# A nanobody against a putative transcriptional regulator from Actinomycetes

The target, a putative regulator from Actinomycetes and possibly just one domain of it: MAPAGDEQPSDHRVVCHLDQLLAERQMTLTELARRVGVTVVNLSVLKNDRARAVRFSTLTAICDVLECQPGDVFSVRPTDSPGPPDPSRDAAG

The starting nanobody: DVQLVESGGGLVQPGGSLRLSCAASESVSIHSPSAWYRQGPGEQRELVAVITSKGRTRYADSVKGRFTISRDNAKNMVYLLMSNLRPEDTAVYYCNRRVGTPWGQGTQVTVSS

Backbone model:
């Protein structure tokens, strides 16, 4: 059973970007849910980084509706570990 | 690591034109959507334009008809062509090539009368 509330960051470091994708398209979560065929609650859990899983069929539908790729919906937050400094640290972004 | 470099900003008179460019390191998917945002003095960053993976575009109402977002997949570049510039367009402009990547330094656009 998944932990309650926002106590899940230690289980995974996946970040969901649905907020930005929806805002850029002026699309509501309700409309996305309707077009994907899932409940608004299920998408809200996903959007707020509280889901532990997503079906590939759901992910495909999301990407079709939003015209994006799975890597645009999710990213993985880097591990914050105290290791040797990266030699390329001075490269500007 | 994706690094984004915005360029093409500058000082321009009202009614003028500029083309902003967004270069990324070679790890950015050509199928990802891209967007331009801007942040004026004392304001929050706001969406200016987006281009989806299928090439569909959307613009903020304040720039519709004057700005054009485009993408050159062969060069891994995204552009914002700005025409008929107004003082209200003065801002730092940022590109976003993949949602969740860090913002770059941006490029300053100043439209002065």

The site has two sides. On one, a target helix presents Gln20, Leu21, Glu24 and Arg25, with His17 just before it. On the other, a loop carrying Glu67, Cys68 and Gln69 leads into helical Gly71 and Asp72. The nanobody meets the first side with CDR3, part of CDR2, and framework residues Tyr37 and Leu47, and the second with CDR1 and CDR2. Numbering is sequential along each chain, without an antibody scheme.

All structures and effects here are a model's predictions, unverified by experiment. Each step mutates the reference, meaning the best design so far, and is compared with it.

## Step 1: R56G and V99E

The binder's Arg56, in CDR2, forms a salt bridge with target Glu67, while Val99, in CDR3, rests against target His17, Gln20 and Leu21. Against the reference, R56G with V99E likely loses heavily on binding. No reliable pose emerges. Removing a salt bridge and putting a charge against a leucine could each be costly, but their effects cannot be separated.

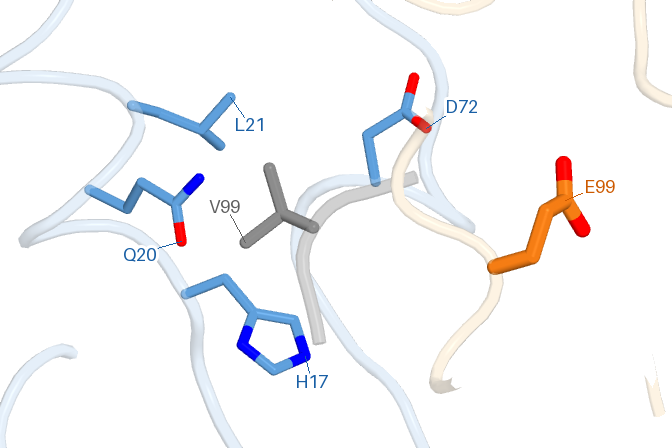
V99E near target His17, Gln20, Leu21 and Asp72, overlaid on the earlier pose, with the old side chain gray, the new one orange and target residues blue. Dashes in these pictures mark polar contacts in a single prediction; the discussion ignores those that don't recur across predictions.

## Step 2: S53R

Ser53, in the binder's CDR2, makes a backbone-to-backbone hydrogen bond with target Glu67 and also bonds to the main chain of Glu67 and Cys68. S53R is predicted to reduce affinity. Its placement is uncertain, but arginine is plausibly too long for a position so close to the target backbone.

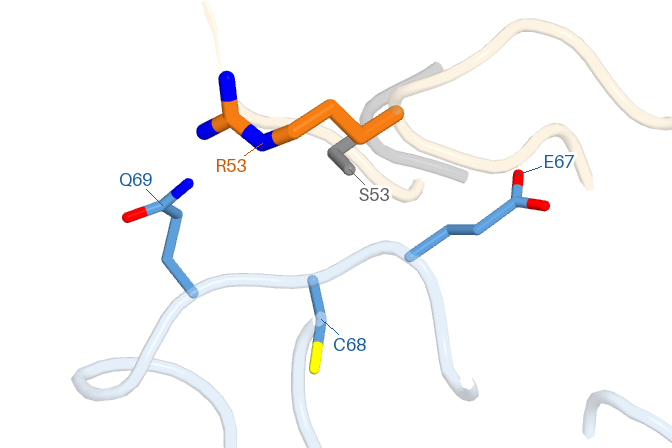
S53R beside target Glu67, Cys68 and Gln69.

## Step 3: R58H and N96H

The binder's Arg58, in CDR2, lies against target Arg25 and Gln26 and hydrogen-bonds to the latter. Asn96, in CDR3, hydrogen-bonds to target Gln20. The computed effect of changing both to histidine is unfavorable. The model settles on no convincing pose, and either ring could be a poor substitute for the side chain it replaces.

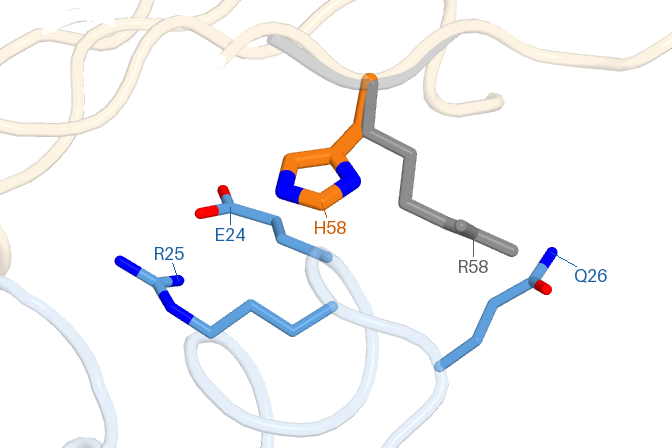
R58H overlaid on the earlier pose, near target Glu24, Arg25 and Gln26.

## Step 4: R58E

R58E alone reverses the charge of the binder residue touching target Arg25 and Gln26. The mutation is expected to compromise affinity. There is no dependable pose to inspect. Although Arg25 might seem to invite an acid, target Glu24 is also nearby and may repel it.

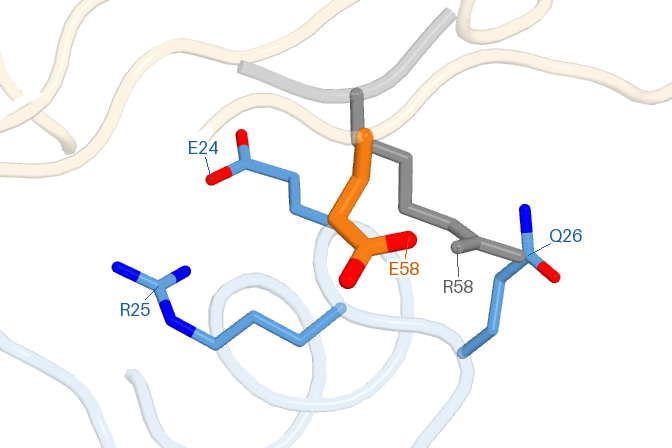
R58E with target Glu24, Arg25 and Gln26.

## Step 5: P33R

Pro33, in the binder's CDR1, sits against target Cys68 and Asp72. On this prediction, P33R makes binding stronger. Arg33 forms a salt bridge with target Glu24, and its backbone hydrogen-bonds to Asp72. The likely benefit is twofold: a long cation reaches an acidic partner, and the main chain acquires the NH donor that proline lacks. P33R joins the reference.

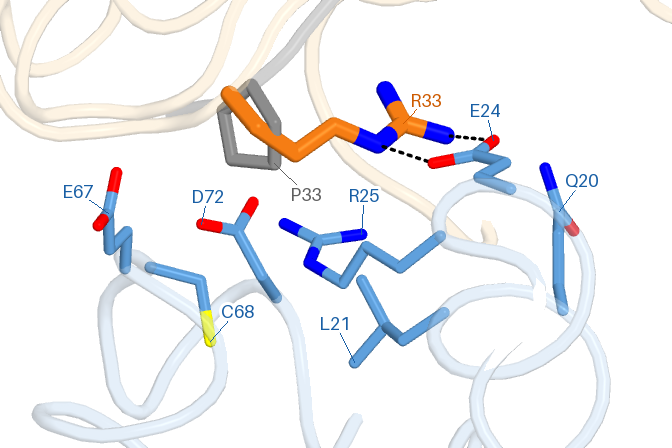
P33R among target Gln20, Leu21, Glu24, Arg25, Glu67, Cys68 and Asp72.

## Step 6: H31Y

The binder's His31, also in CDR1, leans on target Gln69. H31Y likely ties with the reference on binding. Tyrosine makes the same contact, suggesting that either ring serves and the extra size adds little. His31 stays.

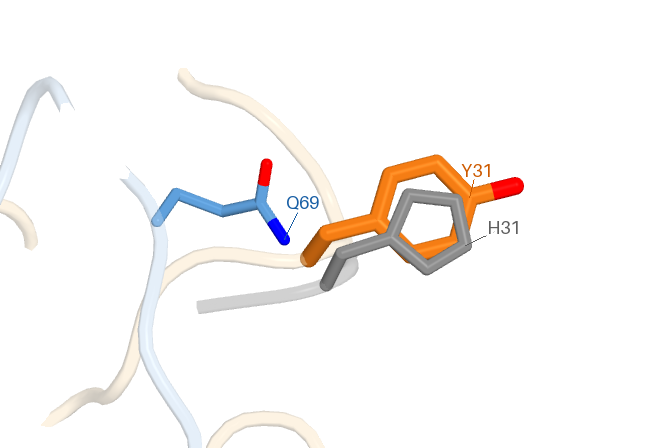
H31Y next to target Gln69.

## Step 7: T52N and R56K

Both binder residues engage target Glu67 from CDR2, Thr52 through packing and a hydrogen bond, and Arg56 through its salt bridge. The pair is predicted to be strongly affinity-reducing, and it yields no trustworthy pose. Both mutations preserve polarity, so Glu67 may need a precise geometry of donors, though either change could be responsible.

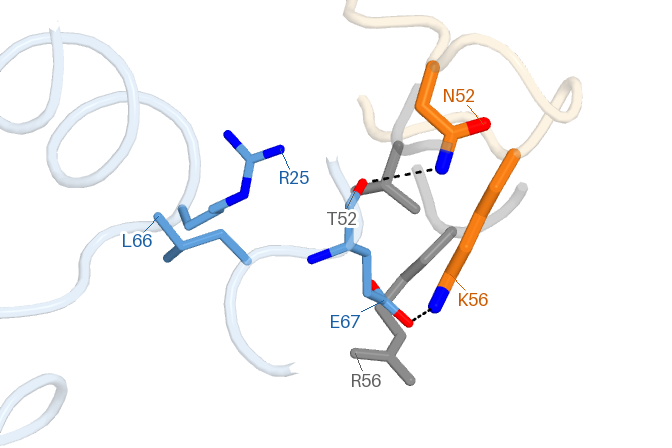
T52N and R56K near target Arg25, Leu66 and Glu67.

## Step 8: R33L and R56N

These mutations replace the binder arginines that pair with target Glu24 and Glu67, respectively. Their modelled effect on binding is highly unfavorable. The pose is unresolved, but neither leucine nor asparagine can form a salt bridge. Losing charge complementarity on both sides of the site is a reasonable explanation.

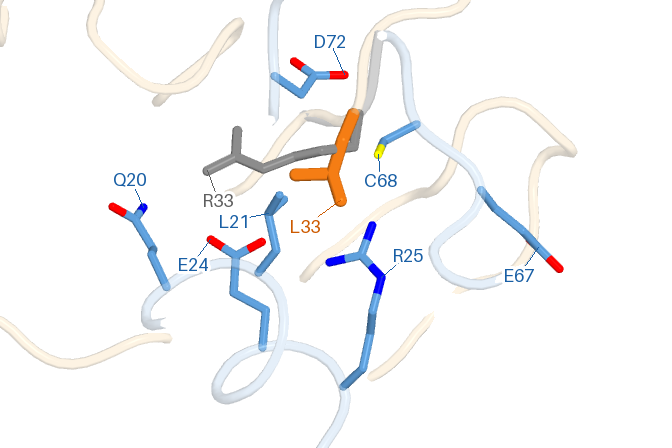
R33L overlaid on the earlier pose, with target residues including Glu24, Cys68 and Asp72.

## Step 9: N96S

N96S shortens the binder side chain that hydrogen-bonds to target Gln20. The mutation is expected to leave affinity about where it was. Ser96 only grazes Gln20, so that hydrogen bond seems dispensable when the replacement is small and polar. The reference keeps Asn96.

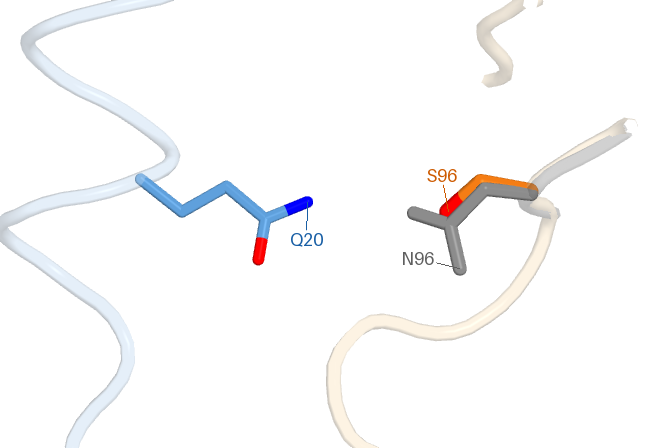
N96S by target Gln20, with the old binder overlaid on the new pose.

## Step 10: R58E and R98N

The binder's Arg58 still contacts target Arg25 and Gln26, and Arg98, in CDR3, lies against target Gly71. Together, R58E and R98N would weaken binding, according to the model. Glu58 just brushes target Glu24, and Asn98 scarcely reaches Gly71 and Asp72. R58E was already unfavorable alone, so this says little about R98N.

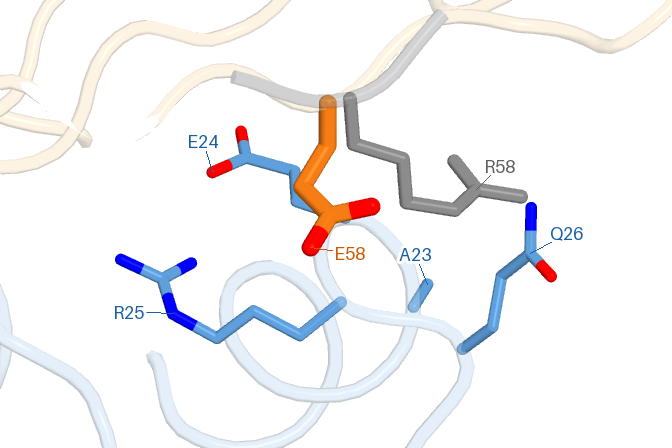
R58E near target Ala23, Glu24, Arg25 and Gln26.

## Step 11: S53P

S53P puts proline where the binder's serine hydrogen-bonds to the main chain of target Glu67 and Cys68. It likely loses to the reference on binding by a wide margin. Pro53 still touches Glu67, but the hydrogen bonds are gone. Proline has neither a backbone NH nor a hydroxyl, which probably accounts for the loss.

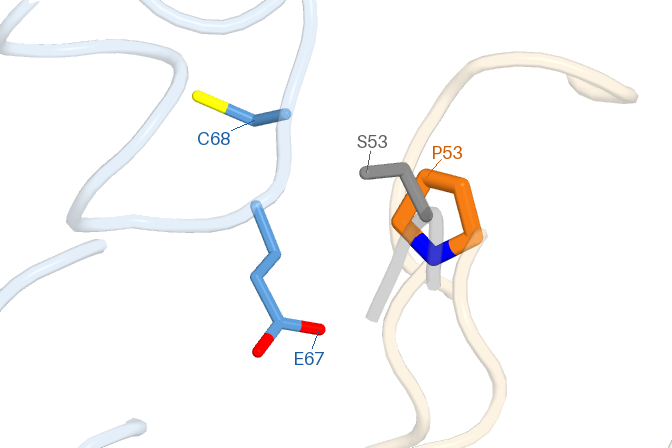
S53P against target Glu67 and Cys68.

## Step 12: K54R

Lys54, in the binder's CDR2, packs against target Glu67. K54R comes out as affinity-neutral in the prediction. Arg54 keeps that contact and adds a salt bridge to target Asp64, while the binder's Val50 loses its packing on target Glu24. The changes may cancel, or the new bridge may simply be worth little. Lys54 remains.

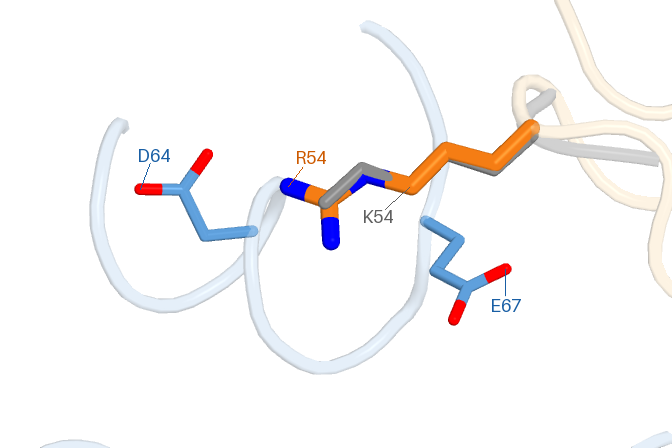
K54R with target Asp64 and Glu67.

## Step 13: S32T and N96I

In this reference's model, the binder's Ser32, in CDR1, only skims target Gln69 and Asp72, while Asn96 bonds to target Gln20. The predicted effect of the pair on binding is very unfavorable. Thr32 settles against Gln69, but Ile96 finds no stable contact. A branched hydrocarbon may suit the polar spot by Gln20 poorly, although S32T could contribute.

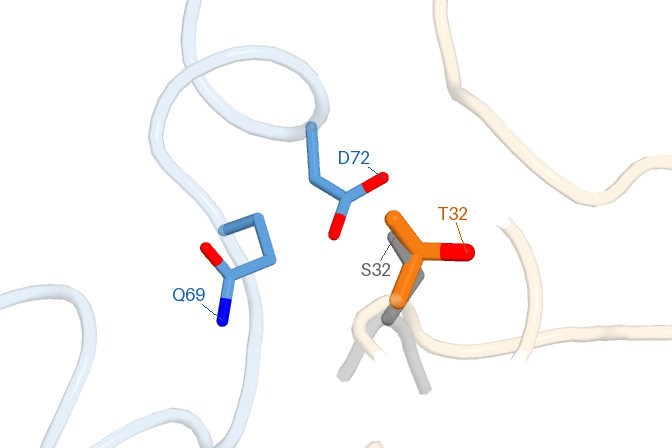
S32T beside target Gln69 and Asp72.

## Step 14: S53N

S53N offers a somewhat larger polar group in place of the binder serine that bonds to the target's Glu67 and Cys68 backbone. The mutation lowers predicted affinity. Asn53 retains the backbone-to-backbone bond and packs against both residues, but the other hydrogen bonds disappear. Serine's short hydroxyl apparently fits in a way the amide cannot.

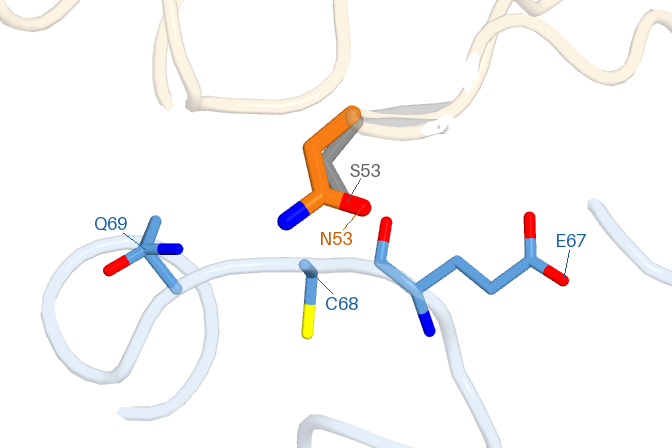
S53N near target Glu67, Cys68 and Gln69.

## Step 15: V99P

The binder's Val99 covers target His17, Gln20 and Leu21. By this prediction, V99P strengthens binding. Pro99 preserves those contacts and also reaches target Asp72. Its compact, nonpolar ring probably fills the space better and may stiffen CDR3. The reference now carries P33R and V99P.

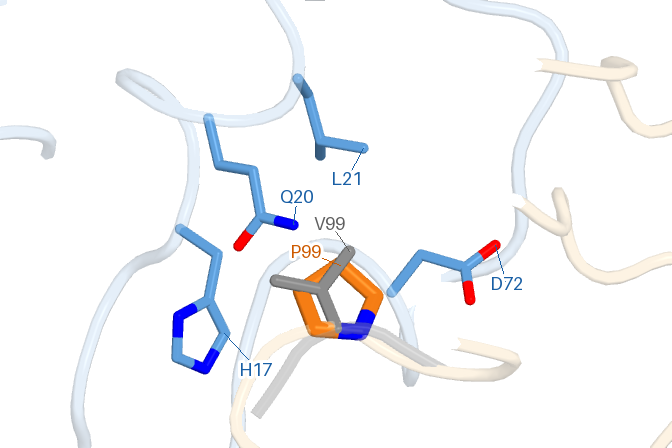
V99P against target His17, Gln20, Leu21 and Asp72.

## Step 16: N96L

N96L replaces the binder's hydrogen-bonding partner for target Gln20 with a nonpolar residue of similar shape. Against the reference, it likely loses a great deal of affinity. Leu96 hardly touches Gln20. Since serine gave up the same bond without a penalty, hydrophobic bulk is the more probable problem, consistent with the isoleucine variant.

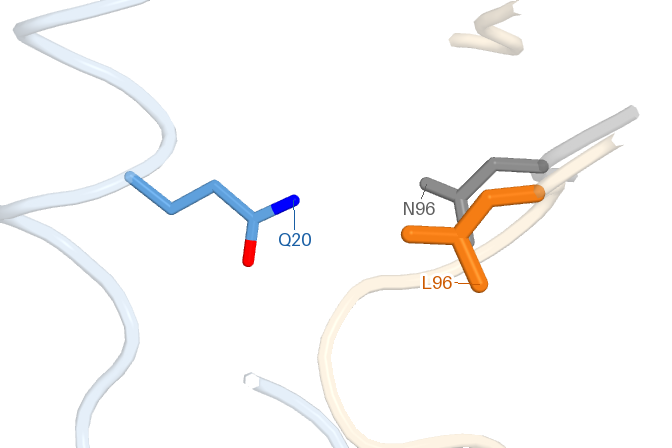
N96L beside target Gln20.

## Step 17: S32N and S53F

Here the binder's Ser32 hydrogen-bonds to target Asp72, and Ser53 holds the backbone of target Glu67 and Cys68. The double mutant is predicted to be affinity-reducing. Asn32 keeps the Asp72 bond and packs on Gln69 and Asp72. Phe53 lies against Cys68 and Gln69, but of serine's hydrogen bonds it keeps only the backbone-to-backbone one.

Elsewhere, the binder's Pro99 gains a backbone bond to target His17, and His31 loses contact with Gln69. The earlier results at position 53 make S53F the likelier cause, though it is not tested alone.

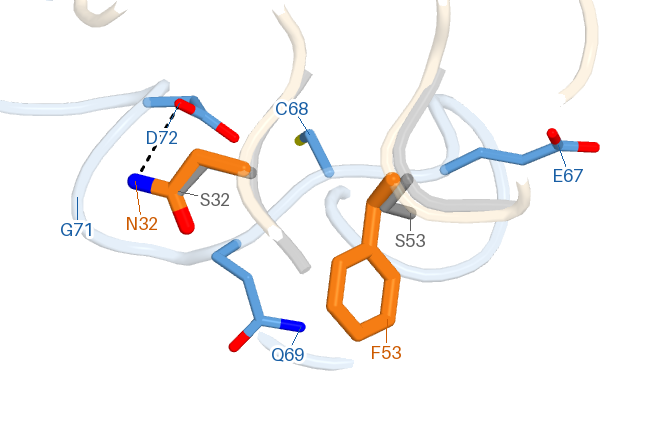
S53F and S32N with target Glu67, Cys68, Gln69, Gly71 and Asp72.

## Step 18: R58L and R97G

By now the binder's Arg58 packs only on target Arg25, and Arg97, in CDR3, makes marginal contact with target Asp72. The computed effect of R58L with R97G on binding is favorable. Leu58 keeps the Arg25 contact, and Gly97 remains marginal. Elsewhere in the binder, Ser32 gains packing on target Gln69 and Ser53 on Cys68, Pro99 gains a backbone bond to His17, and His31 leaves Gln69.

Leucine may suit the aliphatic stem of Arg25 because it brings no charge to oppose either Arg25 or Glu24, while glycine may let CDR3 settle. Neither mutation can take sole credit, and both are carried forward.

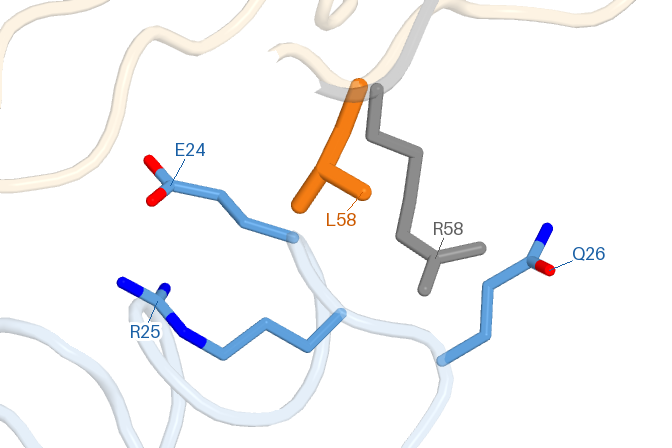
R58L near target Glu24, Arg25 and Gln26.

## The resulting design

The best design combines P33R, R58L, R97G and V99P. Its predicted binding is far better than that of the starting nanobody, with moderate confidence in the modelled interface.

Its sequence: DVQLVESGGGLVQPGGSLRLSCAASESVSIHSRSAWYRQGPGEQRELVAVITSKGRTLYADSVKGRFTISRDNAKNMVYLLMSNLRPEDTAVYYCNGRPGTPWGQGTQVTVSS

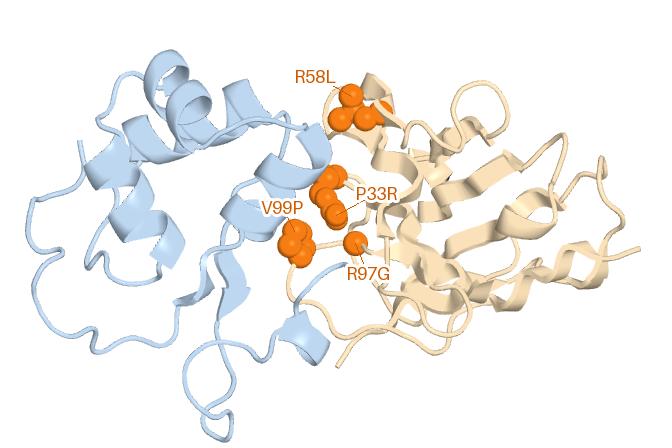
The final complex, with the target pale blue, the binder pale orange and the side chains that differ from the start as orange spheres.

## What this target wants from a binder

The predictions favor well-placed partners for the target's acids. Glu24 takes a salt bridge from binder Arg33, despite the like charge of target Arg25 nearby, along with a hydrogen bond from Tyr37 and packing from Leu47 and Val50. Glu67 is held by binder Thr52 and Arg56. Every variant lacking Arg56 fares much worse, though each has a second mutation. Asp72 accepts hydrogen bonds from binder Ser32 and the Arg33 backbone.

Binder position 53 appears to need serine against the target's main chain, as arginine, asparagine and especially proline all lower predicted affinity. Position 96, facing target Gln20, favors a small polar residue such as asparagine or serine. Position 99 favors compact, nonpolar proline over the patch around target Leu21, and leucine at 58 works well in combination with Gly97. Positions 31 and 54 tolerate the conservative changes tried.

On these predictions, the things to avoid are bulk or proline at binder position 53, large hydrophobic side chains at 96, glutamate at 58, and removal of the arginines that pair with the target's Glu24 and Glu67.